# Designing a nanobody against Stage II sporulation protein E

The target is Stage II sporulation protein E from Chloroflexota, possibly a single domain of it.

Target sequence: MAALRHGIAHRPKRGEQVSGDAYVIAEADGAVTIGLVDGLGSGEAAAEASRRAVRCITLNSTADLRELVTRCHEELRGTRGAVMALLRINPKAETVSFVGVGNIGIYAWSAEPIRPVSRGGIVGHYRLPALREFTYHYTPGDLFVLYSDGVADGLIADKDLPALGRIDPQAMADIIAQRYGVEHDDVTVITVC

Starting nanobody, numbered sequentially: QVQLVESGGGSVQAGGSLRLSCAASGNTIEDQTMGWFRQGPGKEREGVASISTLTGKTYYTDSVKGRFTISQDNAKNTIYLQMNSLKPEDTAMYFCAGNEQFVLLQVLEGDYAYWGRGTQVTVSS

Predicted structure:
Amino acid sequence: MAALRHGIAHRPKRGEQVSGDAYVIAEADGAVTIGLVDGLGSGEAAAEASRRAVRCITLNSTADLRELVTRCHEELRGTRGAVMALLRINPKAETVSFVGVGNIGIYAWSAEPIRPVSRGGIVGHYRLPALREFTYHYTPGDLFVLYSDGVADGLIADKDLPALGRIDPQAMADIIAQRYGVEHDDVTVITVC
Amino acid sequence: QVQLVESGGGSVQAGGSLRLSCAASGNTIEDQTMGWFRQGPGKEREGVASISTLTGKTYYTDSVKGRFTISQDNAKNTIYLQMNSLKPEDTAMYFCAGNEQFVLLQVLEGDYAYWGRGTQVTVSS
């Protein structure tokens, strides 16, 4: 896999030893699948939900994104439940795909507009909403950020971030967490260029 | 607190073999991303190999492909690095590292949350 680089900032809310967020970045069949999962609640119970989900995603990383969410829904029965976003970039096919449930943030600084929408709901609880997989054209150099709800949306307007992220995705993730992360929630930021 | 302890380092002539061990305590190595890194004299620390202990999938940096093999033994809570056909350029301090999250791409230092103290490998010509 040539050229995709990433950055990750990840820490628990103040007062907790484990984050209720979890993430996966997995390559399979020439595509990279990124998952960010925010377990409901906090501490160990939230972490149980999110870890089960990323384990499921990791074991099934070549499955369709909607199928991944459906499988996670069954795996998370009996847990607090979670919200999640899945992004799959296939540079060779020049595609990027997205499925989201809940309020995981996603934004792209991209050659062509990439503005996917998540469905409301909780994975592992109630009935799963009708899922929509969005597929877009991917251009090398497109920059993505996924972030948990402990990160304020103001990052989207920060015009210095895209230039930094294309040079150093890790520095971008760290700065986003520092400037836009809140103490009273788990923070996870994943940048990909 | 997870602790990683490397062992098996030492001196060997070029063409020889060594097997490094990384024993974990304080948490299981199951369902994690584990890796080996090295730092040669005057160089930055670089990734060598990684393994998903969940799926068994492995990655190697180009300079070691075909010569080094990363593996796991869950019963011993240990990962290994089998190093064959050693070259003087492989001389370095070797570090074991882990992360409870699943990052299964390149072997990048920033993707690892906890680290061992290292074991020295010296390859003479």
């Amino acid at each position: 896999m040539a050229a995709l680089r990433h950055g990750i900032a990840h820490r628990p809310k103040r007062g907790e030893q484990v984050s209720g967020d979890a993430y996966v970045i997995a390559e399979a069949d020439g595509a990279v699948t990124i998952g960010l999962v925010d377990g409901l609640g906090s501490g160990e119970a939230a972490a149980e939900a999110s870890r089960r989900a990323v384990r499921c995603i990791t074991l099934n990383s070549t499955a369709d994104l909607r199928e991944l969410v459906t499988r996670c829904h069954e795996e998370l029965r009996g847990t607090r439940g979670a919200v999640m976003a899945l992004l799959r970039i296939n540079p060779k096919a020049e595609t990027v795909s997205f499925v989201g449930v809940g309020n995981i943030g996603i934004y792209a600084w991209s050659a062509e507009p990439i503005r996917p929408v998540s469905r409301g709901g909780i994975v592992g609880h109630y009935r799963l909403p009708a899922l929509r997989e969005f597929t877009y054209h991917y251009t090398p150099g497109d920059l993505f950020v996924l972030y948990s709800d402990g990160v304020a949306d103001g990052l989207i307007a920060d015009k210095d971030l895209p230039a930094l992220g294309r040079i150093d995705p890790q520095a971008m993730a760290d700065i986003i967490a520092q400037r836009y992360g809140v103490e009273h929630d788990d923070v996870t930021v994943i940048t990909v260029c | 607190q997870v602790q990683l302890v490397e062992s098996g380092g030492g001196s060997v002539q070029a063409g020889g073999s060594l097997r490094l061990s990384c024993a974990a305590s304080g948490n299981t190595i199951e369902d994690q991303t584990m890796g080996w890194f090295r730092q040669g004299p005057g160089k930055e620390r670089e990734g060598v190999a990684s393994i998903s202990t969940l799926t068994g999938k492995t990655y190697y940096t180009d300079s070691v492909k075909g010569r080094f093999t990363i593996s796991q033994d869950n019963a011993k809570n240990t990962i290994y690095l089998q190093m064959n056909s050693l070259k003087p350029e492989d001389t370095a301090m070797y570090f074991c590292a882990g992360n409870e999250q699943f990052v299964l791409l390149q072997v990048l230092e920033g993707d690892y949350a906890y680290w061992g103290r290292g074991t020295q490998v010296t390859v003479s010509s």

Nothing here is measured in a lab: the structures and the effect of every substitution are computed predictions.

1. The first candidate is L54I, in CDR2 of the binder, where leucine rests against R55, T58 and L59 of a target helix. Predicted affinity falls. Isoleucine keeps only the contact with L59, probably because branching nearer the backbone changes its reach. The starting design remains the parent sequence, the best so far and the basis for the next candidate.

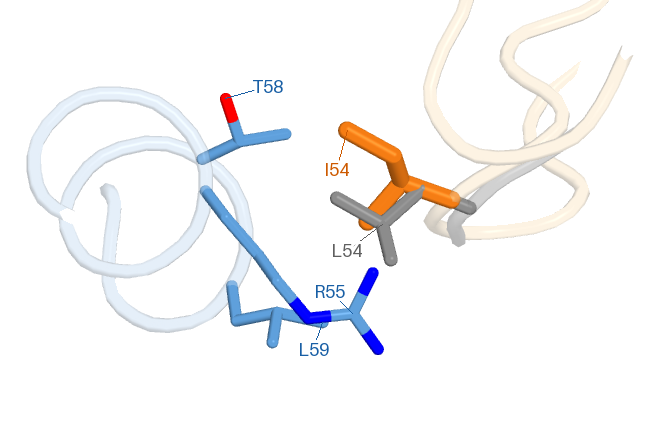
L54I beside target R55, T58 and L59, with the old side chain gray, the new one orange and target residues blue. Throughout, dashed lines are the polar contacts of just the one model drawn; the text goes by what most predictions agree on, which may be fewer bonds.

2. L54E puts a negative charge in place of the same helix-facing leucine. The predicted effect is strongly negative, and no reliable binding pose emerges. Although target R55 is nearby, the site seems to need nonpolar packing more than an opposite charge.

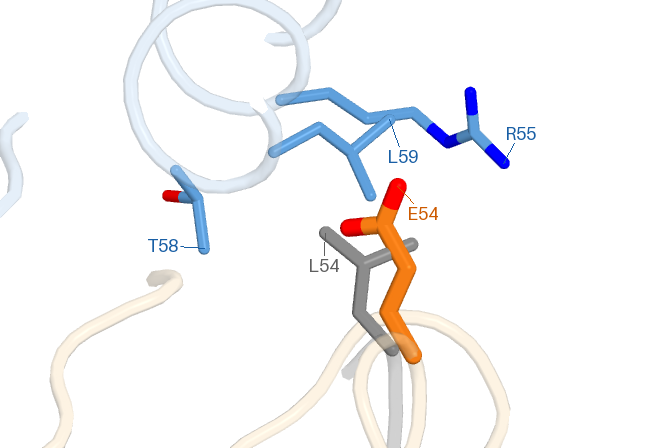
L54E laid onto the parent's pose, with target R55, T58 and L59.

3. E100A shortens a CDR3 glutamate that only grazes target R51. The substitution is predicted to be neutral and is not kept. Alanine also grazes R51, while binder L104 loses contact with target A26. The glutamate apparently contributes little in this parent sequence.

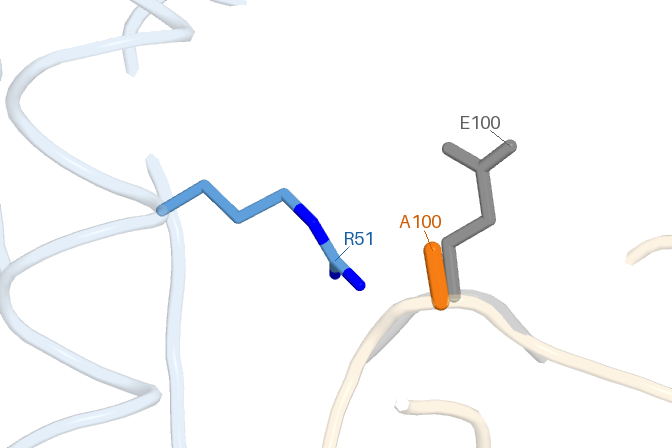
E100A beside target R51.

4. This candidate combines Y59G and F102Y. Binder Y59, in CDR2, has no consistent target contact, whereas F102, in CDR3, lies against target V24, V54 and T58 and shares a backbone hydrogen bond with I25. Predicted affinity is much lower. Y102 keeps that bond and touches V24, I25, A26 and T58, but no longer V54. The hydroxyl may suit this largely nonpolar site poorly, or glycine may loosen the nanobody's fold; the two cannot be separated.

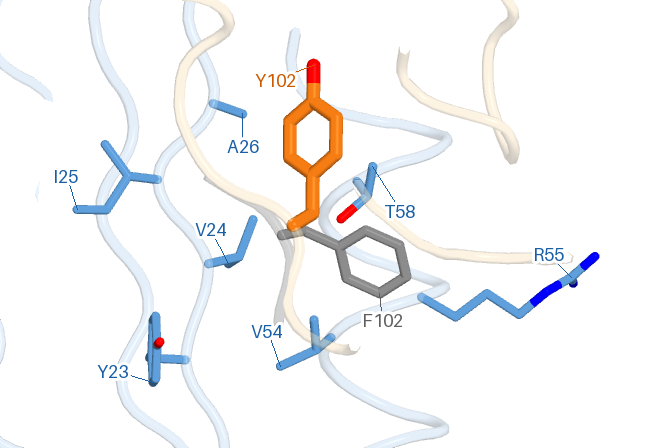
F102Y among target Y23, V24, I25, A26, V54, R55 and T58.

5. L104K replaces a CDR3 leucine that touches target A26 and pairs its backbone with I25 in a target strand. It is predicted to be deleterious. Lysine preserves the pairing, contacts I25 and E27, and hydrogen bonds to the backbone of target L4, but binder V103 loses its packing against target Y23. The new contacts may not repay the cost of confining a flexible, charged side chain.

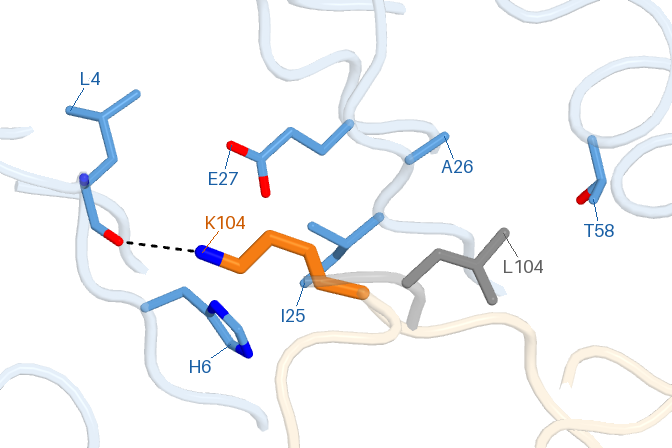
L104K with target L4, H6, I25, A26, E27 and T58.

6. L104F tries an aromatic ring at the same position beside target I25 and A26. Predicted affinity is essentially unchanged, so leucine stays. The backbone bond survives, the A26 contact goes, and binder L105 gains contact with target H6. This position may need a hydrophobic residue more than one exact shape.

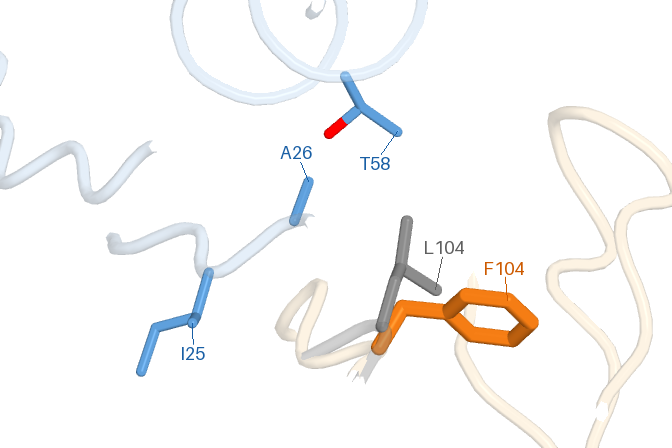
L104F with target I25, A26 and T58.

7. D31Y replaces the CDR1 aspartate that forms a salt bridge with target R55. Predicted affinity drops sharply, and the model cannot place the binder with confidence. Tyrosine is bulkier and lacks the negative charge, so loss of the salt bridge is a likely cause.

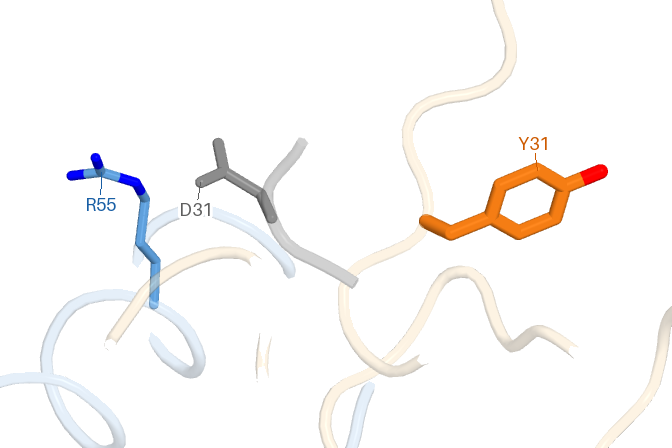
D31Y laid onto the parent's pose, with target R55.

8. S52L enlarges a CDR2 serine that makes no lasting contact with the target. The predicted effect is positive, and this candidate becomes the parent sequence. Leucine itself only brushes target T58. Elsewhere, binder L105 gains contact with target H6 and binder Q106 hydrogen bonds to the backbone of target L4, while binder L104 leaves target A26. The benefit may be indirect, through the positioning of the binding loops.

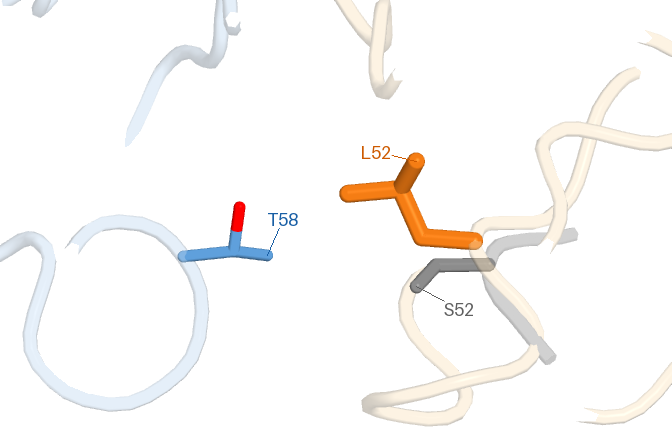
S52L beside target T58.

9. F102W enlarges the CDR3 ring, which now sits against target V24, V54, R55 and T58 while its backbone pairs with Y23 and I25. The substitution is predicted to be highly deleterious, leaving no dependable pose. The space between the target's strand and helix probably fits phenylalanine too closely to accept tryptophan.

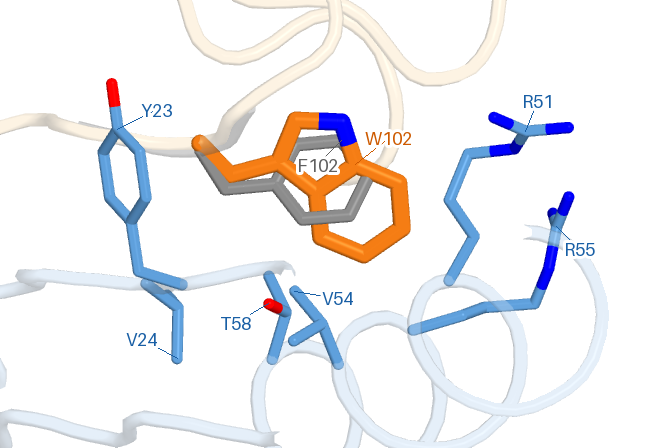
F102W with target Y23, V24, R51, V54, R55 and T58.

10. V103I adds one carbon to a CDR3 valine that touches target H6 and Y23. Predicted affinity rises, and the substitution is carried forward. Isoleucine contacts target I8 and Y23, and binder L104 regains target A26, although binder Q106 loses its hydrogen bond. The longer side chain likely covers the nonpolar face of the strands better while keeping the β-branching that suits an extended backbone.

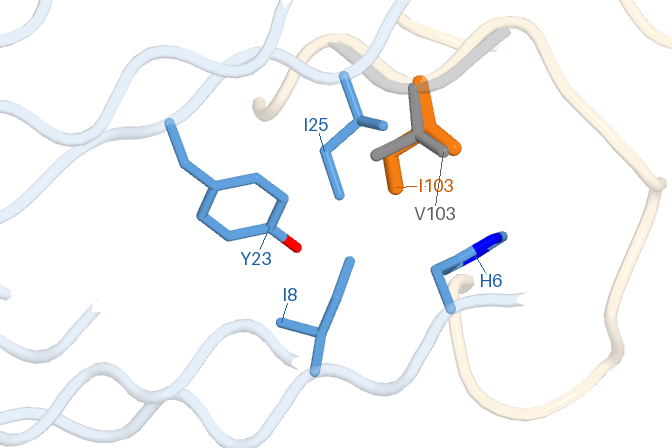
V103I with target H6, I8, Y23 and I25.

11. L54W brings the largest side chain to the CDR2 position that packs against target R55, T58 and L59. Predicted affinity is far lower, with no convincing pose. Hydrophobicity alone appears insufficient here, and the indole may simply be too large.

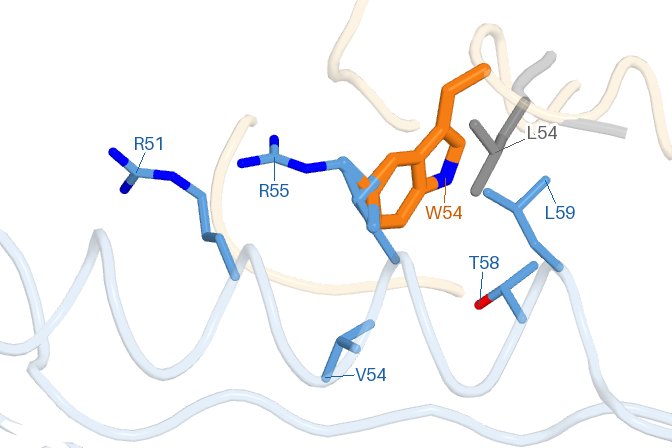
L54W with target R51, V54, R55, T58 and L59.

12. Q101N and L105M are made together in CDR3. Q101 lies against target A22 and Y23 and hydrogen bonds to the Y23 backbone, while L105 touches target H6, I25 and V32. The pair is predicted to be beneficial and enters the parent sequence. N101 gives up A22 but keeps both Y23 interactions and adds a hydrogen bond to target H10. M105 retains leucine's contacts and also reaches target L4. The shorter amide, the longer and more flexible methionine, or both could account for the gain.

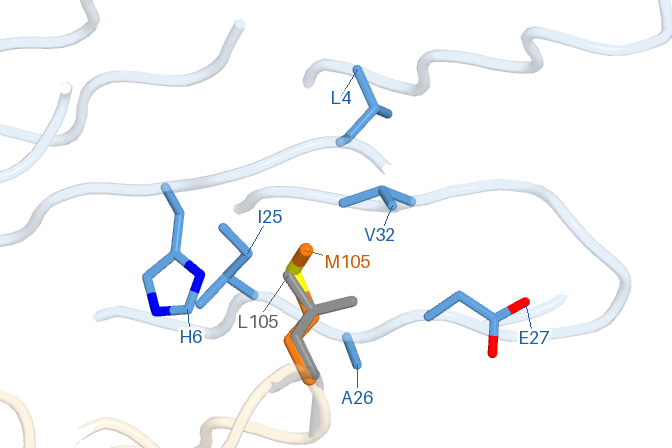
L105M with target L4, H6, I25, A26, E27 and V32.

13. The next candidate pairs E100D with N101Y. Binder E100 now makes a salt bridge and a backbone hydrogen bond with target R51, and N101 hydrogen bonds to target H10 and the Y23 backbone. The predicted effect is strongly negative. D100 loses the salt bridge. Y101 still bonds to H10 and packs against H10, A22 and Y23, but lacks the bond to the Y23 backbone. Binder F102 also loses its pairing with Y23, and binder I103 its contact with target I25. Either the shorter acid or the bulky ring could be responsible.

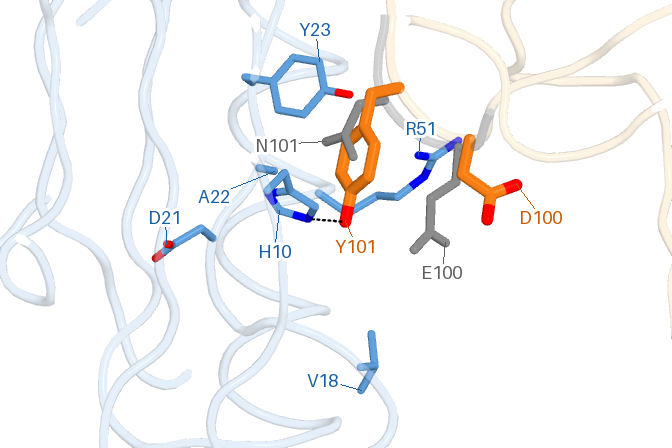
N101Y and E100D with target H10, V18, D21, A22, Y23 and R51.

14. D31R reverses the charge of the CDR1 aspartate, which now has a backbone hydrogen bond with target R51 as well as its salt bridge to R55. Predicted affinity falls steeply, and the pose becomes uncertain. Arginine would face two target arginines, so repulsion is plausible. Together with D31Y, this suggests a need for a small acidic residue.

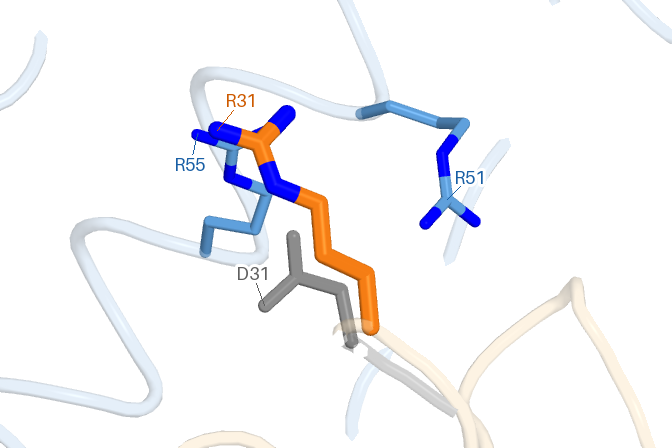
D31R laid onto the parent's pose, with target R51 and R55.

15. D31R, at the salt bridge to target R55, is now combined with D111E, which lengthens a CDR3 aspartate hydrogen bonded to target H6. The combination is predicted to be severely deleterious, again without a reliable pose. D31R does as much alone, so we learn only that D111E fails to rescue it.

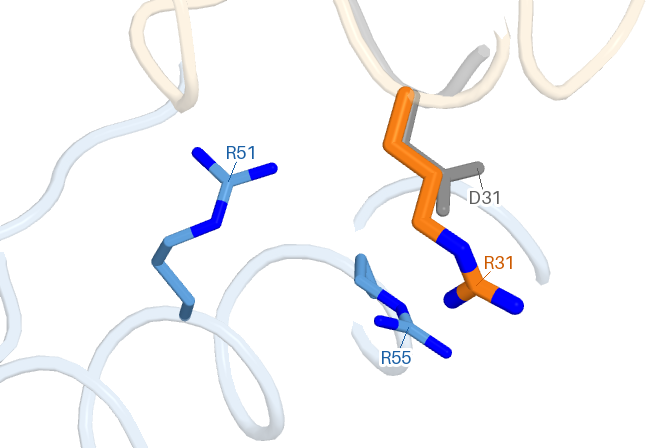
D31R from the double substitution, laid onto the parent's pose, with target R51 and R55.

16. L54Q offers an uncharged polar side chain in place of the leucine against target R55, T58 and L59. Predicted affinity is much lower. Glutamine reaches R55 and L59 but not T58; binder I103 also loses target I25, and binder M105 loses target L4. All four replacements at this position suggest that both leucine's shape and its nonpolar character matter.

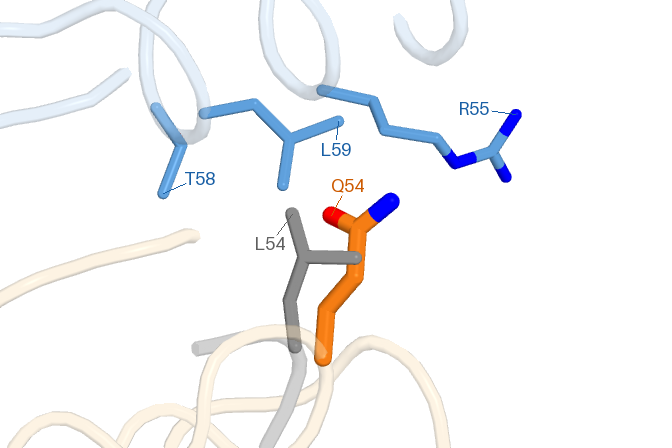
L54Q with target R55, T58 and L59.

17. N101F replaces the CDR3 asparagine that hydrogen bonds to target H10 and the Y23 backbone. The predicted effect is large and negative. Phenylalanine packs against H10, A22 and Y23 but makes neither bond. Binder F102 loses its pairing with Y23, and binder D31 and E100 lose their backbone hydrogen bonds with target R51. A ring here seems to disturb neighbouring interactions, which could also explain candidate 13.

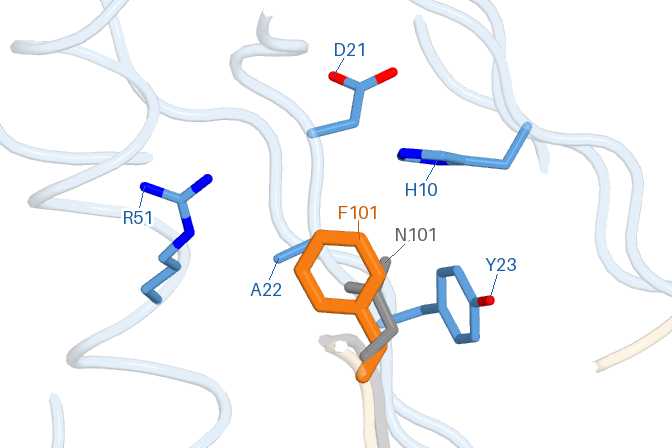
N101F with target H10, D21, A22, Y23 and R51.

The best design overall is candidate 12, carrying S52L, Q101N, V103I and L105M. Its modelled interface is confident, and its predicted affinity is far higher than that of the starting nanobody.

Final sequence: QVQLVESGGGSVQAGGSLRLSCAASGNTIEDQTMGWFRQGPGKEREGVASILTLTGKTYYTDSVKGRFTISQDNAKNTIYLQMNSLKPEDTAMYFCAGNENFILMQVLEGDYAYWGRGTQVTVSS

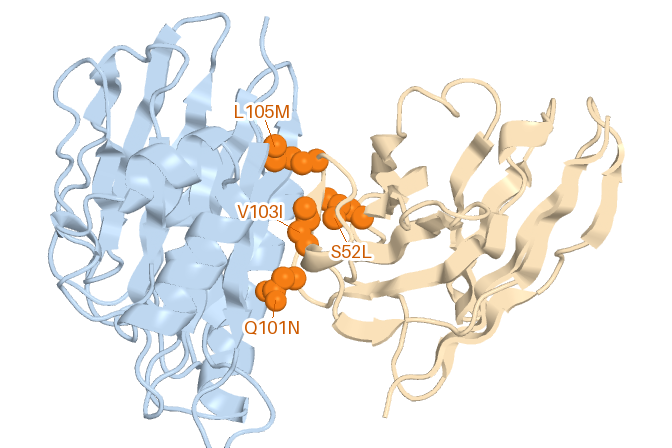
The final complex, with the target pale blue, the binder pale orange and side chains that differ from the start as orange spheres.

For this target, the predictions favor a CDR3 that runs alongside a target strand, with the backbones of binder F102 and L104 pairing with target Y23, I25 and E27. Its side chains are best kept nonpolar: phenylalanine at 102 between strand and helix, isoleucine at 103 against target I8, Y23 and I25, and leucine or phenylalanine at 104. Methionine at 105 and a small amide at 101, which bonds to target H10 and Y23, are favored as a pair. Binder N99, L108 and D111 add contacts with target Y23 or H6, but none is tested alone.

On the target helix, the predictions favor aspartate at binder position 31 opposite R55 and leucine at 54 against R55, T58 and L59, with leucine at 52 perhaps helping indirectly. Binder E100 forms a salt bridge with target R51 in the final model, though it appears dispensable in the starting design. The predictions argue against arginine or tyrosine at 31, polar, β-branched or oversized residues at 54, aromatic rings at 101, tryptophan at 102 and lysine at 104.